# Designing a nanobody against a LuxR family transcriptional regulator from Nocardiaceae

The target was a LuxR family transcriptional regulator from Nocardiaceae, possibly a single domain of it, and the binder was a nanobody. Residues are numbered sequentially along each chain shown.

Target sequence: MTTTTRRRPDQDGSATVRTDGHTDSTTYQRPSLTVREIEVLISWFRCDSKPAVAASMFLSLGTVNTHLTRIRQKYAAVGRPAPTKASLVARALQDGLIDIDEL

Starting nanobody: EVQLVESGGGLVQPGGSLRLSCAASGRTSSIYKMGWFRQAPGQEREFVALIYVESGYTDYSDSAKGRFTISRDNAKNTVYLQMNSLKPEDTGVYFCAAELIDNRTVVYWGQGTQVTVSS

Co-folded model of the target and the binder:
């Protein structure tokens, strides 16, 4: 008997990233995350562990770690380091990648 | 739709070997990658090995490297996991997984095959 694991419906749309207006002093410089990196990041927020991300996205654990490392590097490159899961959540909220009500 | 059926599990002593098989049926021409995960009692399901169908590229968990080999028989739509030098830590249910190229948001799972490594 075969079962399936599916991303939740609230994750299946394209990430809608609004175009930033640079006239607002509260506008954050955004890293250039790929679609795949955004998917890994959101899965990381919704899972209790990296093994759960790997199973959910059918990735090796090494690949999950590589994506998270690249995401953190990209945030550091724009002056917004995110060394912890909590800081990554904060960055994603600031950038509109997720809504606080979705956590 | 894809159906996955695992076989080859069993009881083996430490240092022994097992070969797991996973036969795919249904929309097998759309399969993008296949692989193996395992789950010990009280633990999360963890990655073991994967293979990309077209390129033949493989990847392994740290615990599997050097001991396990994933391979695929294209003619039979079957993936194998050769497990050597088995340890008690390898005990668990081994699940076959597949992802289709036209819907990468869904992971298909078999029902699992039990592997028990004990003296």
């Amino acid at each position: 008997m075969t079962t399936t694991t599916r991303r939740r419906p609230d994750q299946d749309g394209s990430a809608t990233v609004r175009t930033d207006g640079h006239t607002d002093s509260t506008t954050y410089q955004r890293p250039s995350l790929t679609v795949r990196e955004i998917e890994v990041l959101i899965s990381w927020f919704r899972c209790d562990s990296k093994p759960a991300v790997a199973a959910s996205m059918f990735l090796s654990l090494g690949t999950v770690n590589t994506h998270l490392t690249r995401i953190r590097q990209k945030y550091a490159a724009v002056g917004r380091p995110a060394p912890t899961k909590a800081s990554l959540v904060a960055r994603a909220l600031q950038d509109g990648l997720i809504d606080i009500d979705e956590l | 739709e894809v159906q996955l059926v695992e076989s080859g599990g069993g009881l083996v002593q430490p240092g022994g070997s097992l070969r797991l098989s996973c036969a795919a049926s249904g929309r097998t021409s759309s399969i993008y990658k296949m692989g193996w995960f395992r789950q010990a009692p009280g633990q999360e399901r963890e990655f073991v090995a994967l293979i990309y169908v077209e390129s033949g590229y493989t990847d392994y968990s740290d615990s599997a490297k050097g001991r396990f080999t994933i391979s695929r028989d294209n003619a039979k739509n079957t993936v194998y996991l050769q497990m050597n030098s088995l340890k008690p830590e390898d005990t668990g249910v081994y699940f076959c997984a597949a992802e289709l190229i036209d819907n990468r948001t869904v992971v298909y799972w078999g029902q699992g095959t039990q592997v028990t490594v004990s003296s």

Every structure and every binding outcome described here was computed by a model; none was measured in a laboratory.

## Leucine in place of Ala98, serine in place of Val107

The first step changed two CDR3 residues of the binder, and the pair ranked worse than the starting design, which remained the incumbent. Val107 had packed against the target's Phe58, while Ala98 made only marginal contact with that same ring. With both mutations in place, the model could no longer settle on a trustworthy placement. Serine is smaller and more polar than valine, so a weaker hydrophobic contact with Phe58 may have contributed, though leucine at 98 came along too.

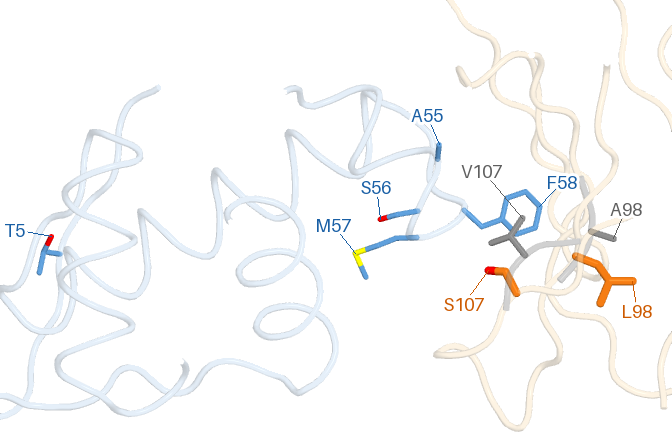
Leucine in place of Ala98 and serine in place of Val107, with the old side chains in gray, the new ones in orange and target residues including Phe58 and Ala55 in blue. Here and below, any dashes link polar atoms that lie close in one sampled model; the description keeps to bonds found in a majority of the models.

## Tyrosine in place of Glu99, isoleucine in place of Tyr108

These two CDR3 mutations were disfavored by the calculation, and the incumbent stood. Glu99 had packed on the target's Phe58; Tyr108 had no steady partner on the target. Neither new residue could be assigned a reliable contact. Tyrosine is much bulkier than glutamate, and that size may have been hard to fit beside Phe58, but the step could not separate it from the change at 108.

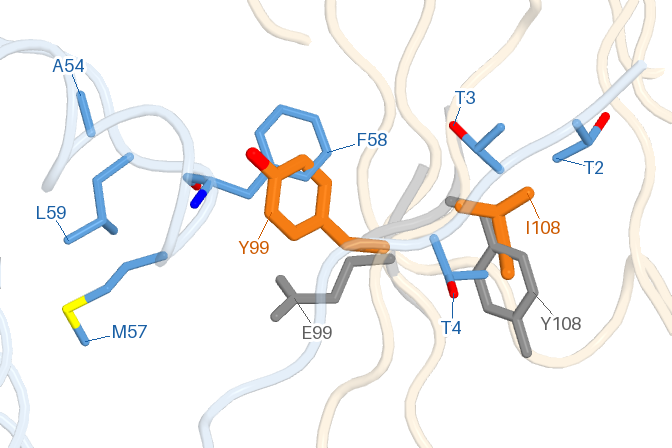
Tyrosine in place of Glu99 and isoleucine in place of Tyr108, laid onto the earlier design's pose, near target residues including Phe58, Thr2 and Thr4.

## Phenylalanine in place of Gly35 and of Glu99

Predicted affinity decreased by a large margin when phenylalanine went in at both positions, so nothing was carried forward. Gly35, in CDR1, had just brushed the target's Phe58, and Glu99 had packed on it. The modelled complex lost its dependable arrangement. Two large rings had replaced a residue with no side chain and one of moderate size; crowding around Phe58 is a reasonable inference.

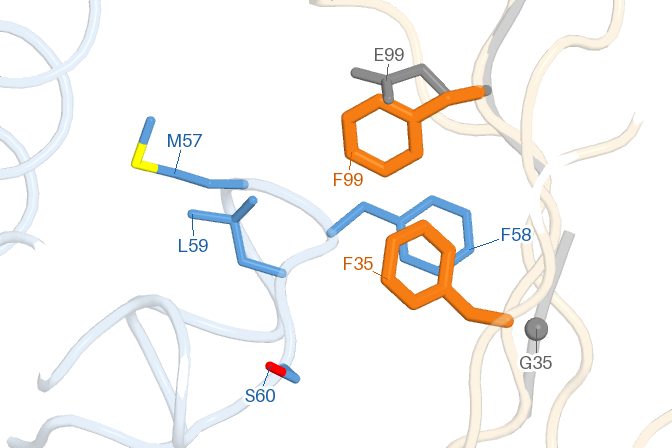
Phenylalanine in place of Gly35 and Glu99, laid onto the earlier design's pose, near the target's Met57, Phe58, Leu59 and Ser60.

## Arginine in place of Lys33, threonine in place of Val106

This pair was predicted to impair binding, and the incumbent was kept. Lys33, in CDR1, had done two useful things: its side chain hydrogen-bonded to the backbone of the target's Phe58 and also packed on that residue. It did so despite sitting near the target's Arg36, which carries the same charge. Val106, in CDR3, had no steady contact to lose. Arginine preserves the positive charge, so charge alone evidently did not secure the site; its larger size may have mattered.

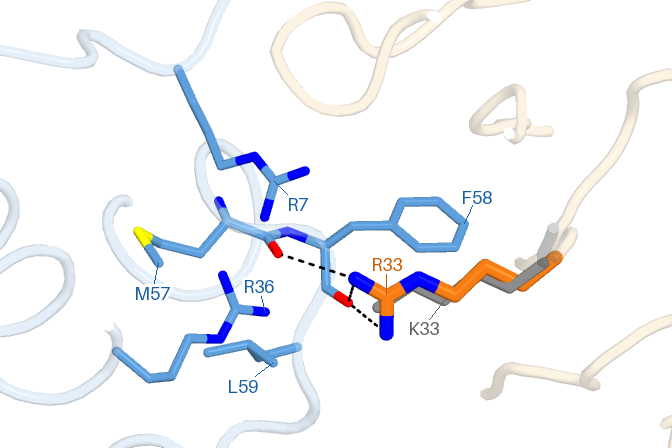
Arginine in place of Lys33, near target residues including Arg36 and Phe58.

## Tyrosine in place of Val106, leucine in place of Val107

Two neighboring valines in CDR3 were enlarged, and the result ranked worse than the incumbent, which was retained. Val107 was the one packed on the target's Phe58; Val106 touched nothing steadily. After the change the model gave no placement worth trusting for either. Leucine is as greasy as valine but larger, which hints that hydrophobicity was not the only requirement at 107, although tyrosine next door clouds the reading.

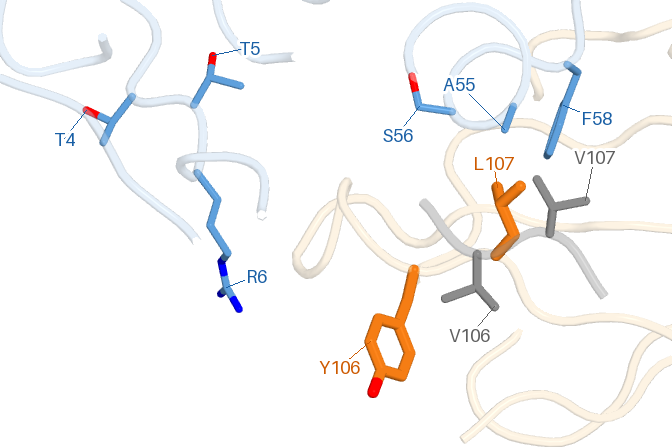
Tyrosine in place of Val106 and leucine in place of Val107, near target residues including Phe58, Thr5 and Arg6.

## Isoleucine in place of Leu50, phenylalanine in place of Val106

Here the calculation again came out against the mutations, and the incumbent did not change. Leu50, in CDR2, had made slight contact with the target's Phe58 and Ser60, and Val106 had made none that held. Isoleucine is close to leucine in size and polarity, so the lost contacts don't explain the drop, and the bulky ring at 106 was never tested apart from it.

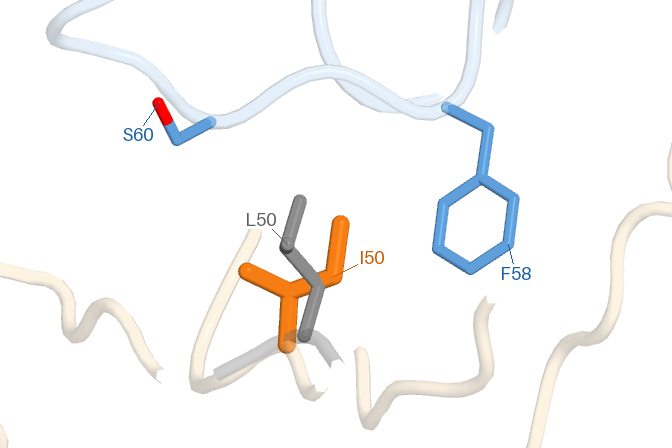
Isoleucine in place of Leu50, near the target's Phe58 and Ser60.

## Glutamate in place of Asp102, asparagine in place of Thr105

This CDR3 pair was predicted to bind about as well as the incumbent, so it was not adopted. Glu102, like Asp102 before it, found no steady partner. Asn105 gained a good deal: a backbone-to-backbone hydrogen bond with the target's Arg7, and hydrogen bonds and packing at the target's Arg8. Elsewhere, the binder's Glu99 formed a salt bridge with Arg7, while its Arg104 made a backbone hydrogen bond to Arg7. Yet Arg104 also brought a like charge close to Arg7, which may have offset part of the gain. More contacts did not mean a better rank.

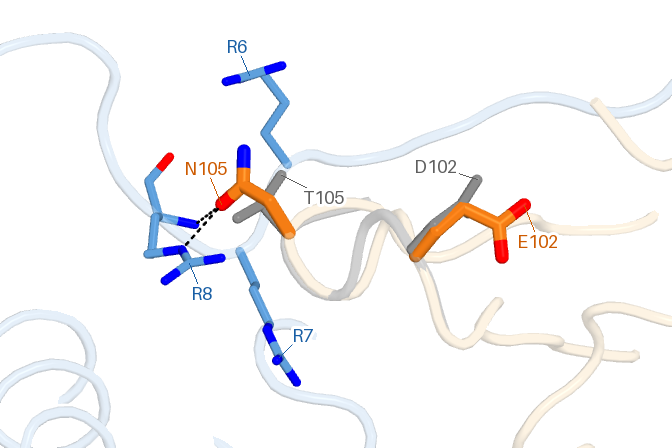
Glutamate in place of Asp102 and asparagine in place of Thr105, near the target's Arg6, Arg7 and Arg8.

## Threonine in place of Gly35, glutamate in place of Val106, histidine in place of Tyr108

Three mutations went in together and the design ranked far worse; the incumbent stayed put. Only Gly35 had been near the target, lightly touching Phe58. The variant had no convincing modelled pose. Threonine is modest in size, but any side chain is an addition where glycine had been, so lack of room at 35 is a plausible factor. The other two changes could have shared the blame.

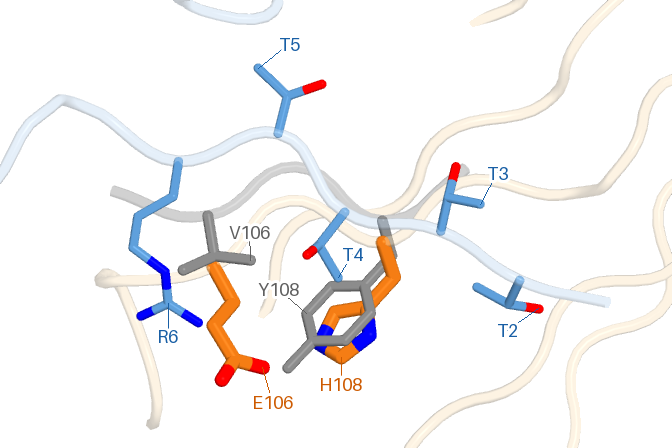
Glutamate in place of Val106 and histidine in place of Tyr108, laid onto the earlier design's pose, near target residues Thr2 to Arg6.

## Glutamine in place of Glu99, tyrosine in place of Thr105

With these two CDR3 mutations, predicted affinity increased, and the variant became the new incumbent. Gln99 kept the packing on the target's Phe58 that Glu99 had provided, without the negative charge. Thr105 had made no steady contact, whereas Tyr105 hydrogen-bonded to the target's Glu39. That added polar contact may account for some of the improvement, but the two mutations were not tested apart.

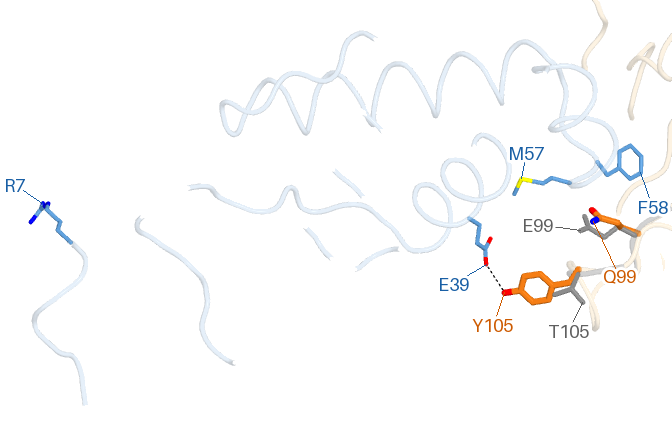
Glutamine in place of Glu99 and tyrosine in place of Thr105, near the target's Arg7, Glu39, Met57 and Phe58.

## Isoleucine in place of Lys33, asparagine in place of Asp59

Measured against the new incumbent, this pair fell far behind in the predicted ranking and was dropped. Lys33 had still been bonding to the backbone of the target's Phe58 and packing on it; Asp59, in CDR2, had hydrogen-bonded to the target's Ser60 and packed there. No credible pose survived. Isoleucine cannot form a side-chain hydrogen bond, a likely part of the loss, while asparagine's share remained unknown.

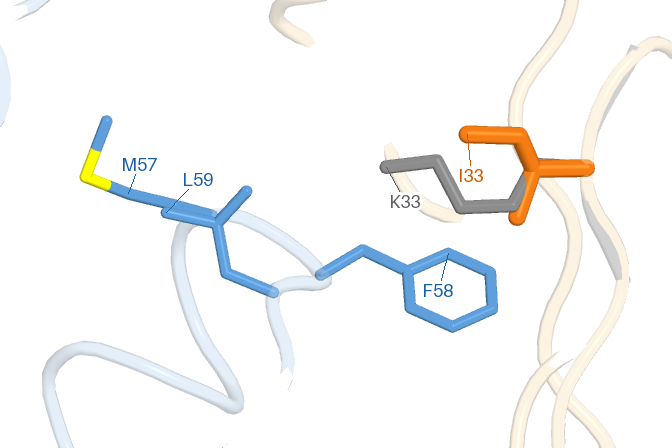
Isoleucine in place of Lys33, laid onto the earlier design's pose, near the target's Met57, Phe58 and Leu59.

## Phenylalanine in place of Asp59, lysine in place of Val107

The calculation strongly disfavored this combination, leaving the incumbent in place. Asp59 had its hydrogen bond and packing at the target's Ser60, and Val107 its packing on the target's Phe58. Both anchors became uncertain at once. Phenylalanine cannot replace a side-chain hydrogen bond, and lysine puts a charge where a small hydrophobic residue had been; either could have hurt.

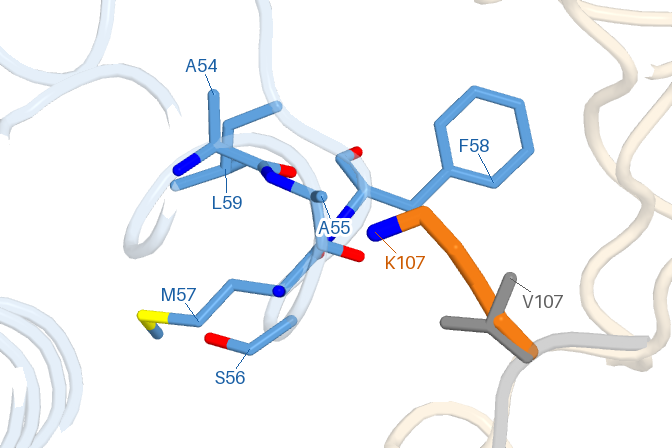
Lysine in place of Val107, laid onto the earlier design's pose, near target residues including Phe58, Ala54 and Ala55.

## Leucine in place of Arg104, arginine in place of Tyr105

Swapping these CDR3 residues left the predicted ranking about level, and the incumbent was not replaced. Arg104 had sat near the target's Arg36, a like charge, and Leu104 made no steady contact at all. At 105, the tyrosine's hydrogen bond to the target's Glu39 gave way to a salt bridge from arginine. Opposite charges suit each other, so arginine probably served about as well as tyrosine in front of Glu39, with the caveat that 104 changed too.

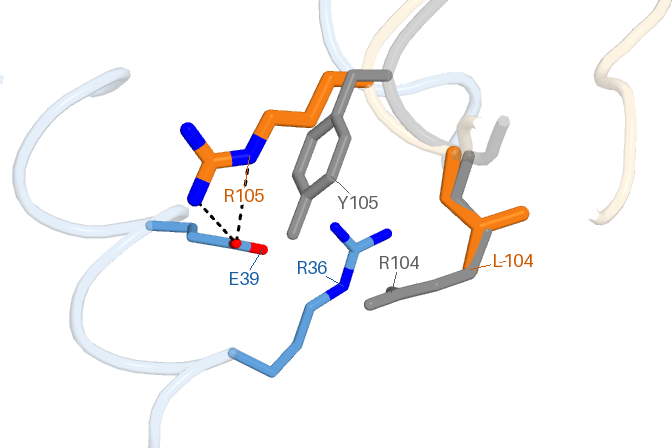
Leucine in place of Arg104 and arginine in place of Tyr105, near the target's Arg36 and Glu39.

## Phenylalanine in place of Ser29, aspartate in place of Asn103, threonine in place of Val106

This trio, one mutation in CDR1 and two in CDR3, ranked better and became the incumbent. None of the three positions had a steady target contact before or after, although the modelled pose shifted. The contacts therefore don't explain the gain. One point is instructive: threonine at 106 had appeared earlier in a losing pair with arginine at 33, so it was evidently not harmful in every setting.

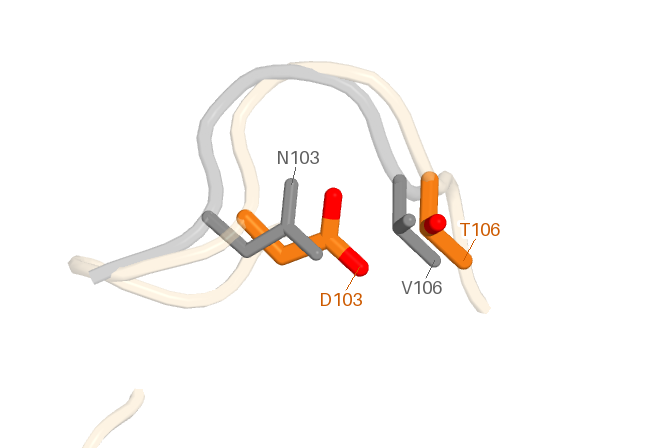
Aspartate in place of Asn103 and threonine in place of Val106, with no target residue close enough to be drawn.

## Asparagine in place of Ser55, glycine in place of Ala98

One CDR2 and one CDR3 mutation were together predicted to improve binding, and both were carried forward. Asn55, like Ser55, lacked a steady partner, and Gly98 grazed the target's Phe58 much as Ala98 had. The visible gain was elsewhere: the binder's Asp59 now packed on the target's Ser60. Whether that drove the improvement was unclear.

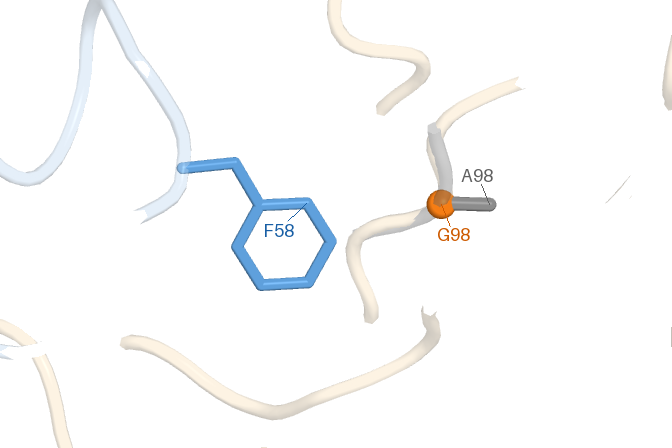
Glycine in place of Ala98, with the old binder laid onto the new pose, near the target's Phe58.

## Glycine in place of Tyr57, valine in place of Gly98, valine in place of Ile101

These three mutations made almost no difference to the predicted ranking, so the incumbent was kept. Positions 57, in CDR2, and 101, in CDR3, had no steady target contact either way, and Val98 touched the target's Phe58 as lightly as Gly98 had. The binder's Phe47 picked up packing on the target's Leu59, with no net benefit.

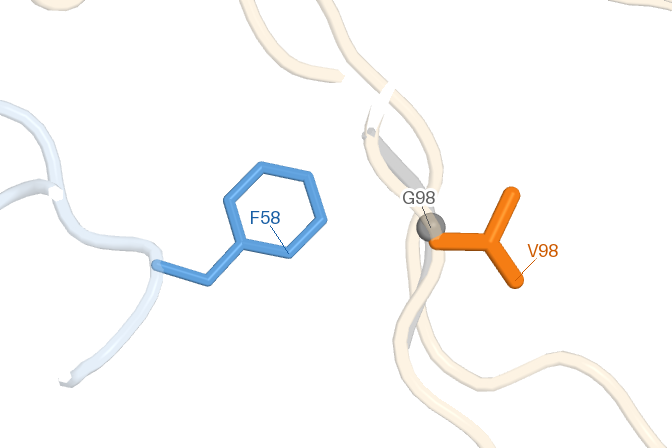
Valine in place of Gly98, near the target's Phe58.

## Phenylalanine in place of Met34, lysine in place of Gly35, phenylalanine in place of Val107

Predicted binding dropped sharply with this set, and the incumbent held. Met34 and Gly35, both in CDR1, had lain at the edge of the target's Phe58. Val107 had packed on that ring and shared a backbone-to-backbone hydrogen bond with the target's Thr5. The model lost confidence in the whole arrangement. All three replacements were bulkier, so crowding near Phe58 is again the likeliest reading, without showing which one mattered most.

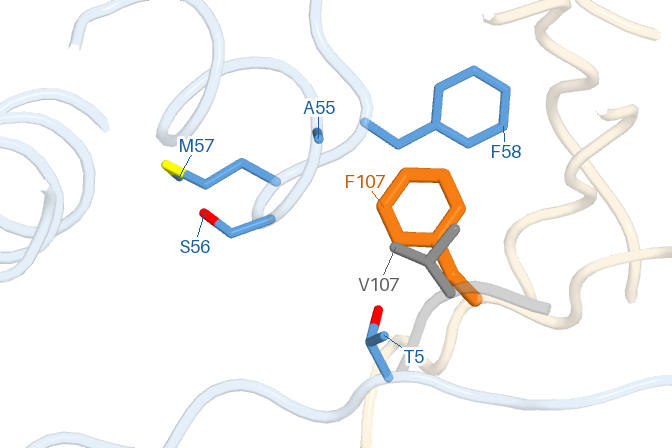
Phenylalanine in place of Val107, laid onto the earlier design's pose, near target residues including Phe58 and Thr5.

## The overall best design

The best design was the incumbent carrying Phe29, Asn55, Gly98, Gln99, Asp103, Tyr105 and Thr106. It ranked far better than the start, with moderate confidence in its modelled interface.

Final nanobody: EVQLVESGGGLVQPGGSLRLSCAASGRTFSIYKMGWFRQAPGQEREFVALIYVENGYTDYSDSAKGRFTISRDNAKNTVYLQMNSLKPEDTGVYFCAGQLIDDRYTVYWGQGTQVTVSS

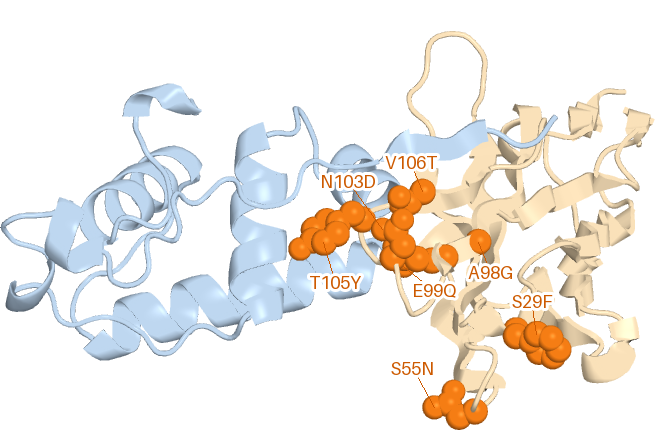
The whole final complex, with the target in pale blue, the binder in pale orange and the side chains that differ from the start as orange spheres.

## What this target wants from a binder

The predictions favored a binder built around the target's Phe58. In the final model, the binder's Lys33, Phe37, Leu50, Ala97, Gln99 and Val107 all packed on it. Lysine at 33 was the best choice tried, as arginine and isoleucine both appeared in losing pairs. Valine at 107 outlasted serine, leucine, lysine and phenylalanine, which points to a compact hydrophobic residue, though each rival had company. At 99, glutamine was favored, while tyrosine and phenylalanine appeared only in losing pairs. Glycine at 35 looked worth keeping: phenylalanine, threonine and lysine all came with large losses, never alone.

Beside Phe58, the target's Ser60 favored aspartate at 59; asparagine and phenylalanine both featured in heavy losses.

The target's other demand was polar and charged. In the final model, the binder's Asp103 and Arg104 formed salt bridges with the target's Arg6 and Glu39, Thr106 hydrogen-bonded to Arg6, and Tyr105 packed across Arg6, Arg7 and Pro9. Acidic or hydrogen-bonding side chains seem suited to the arginines, and a basic one to Glu39. Position 105 was forgiving, with tyrosine, asparagine and arginine all at least holding level in their combinations.

The predictions advised against bulk at 35, 99 and 107, and against giving up Lys33 or Asp59. They also advised against counting contacts as proof of progress: some gains came with no new contact at the mutated residues, and some new contacts brought no gain.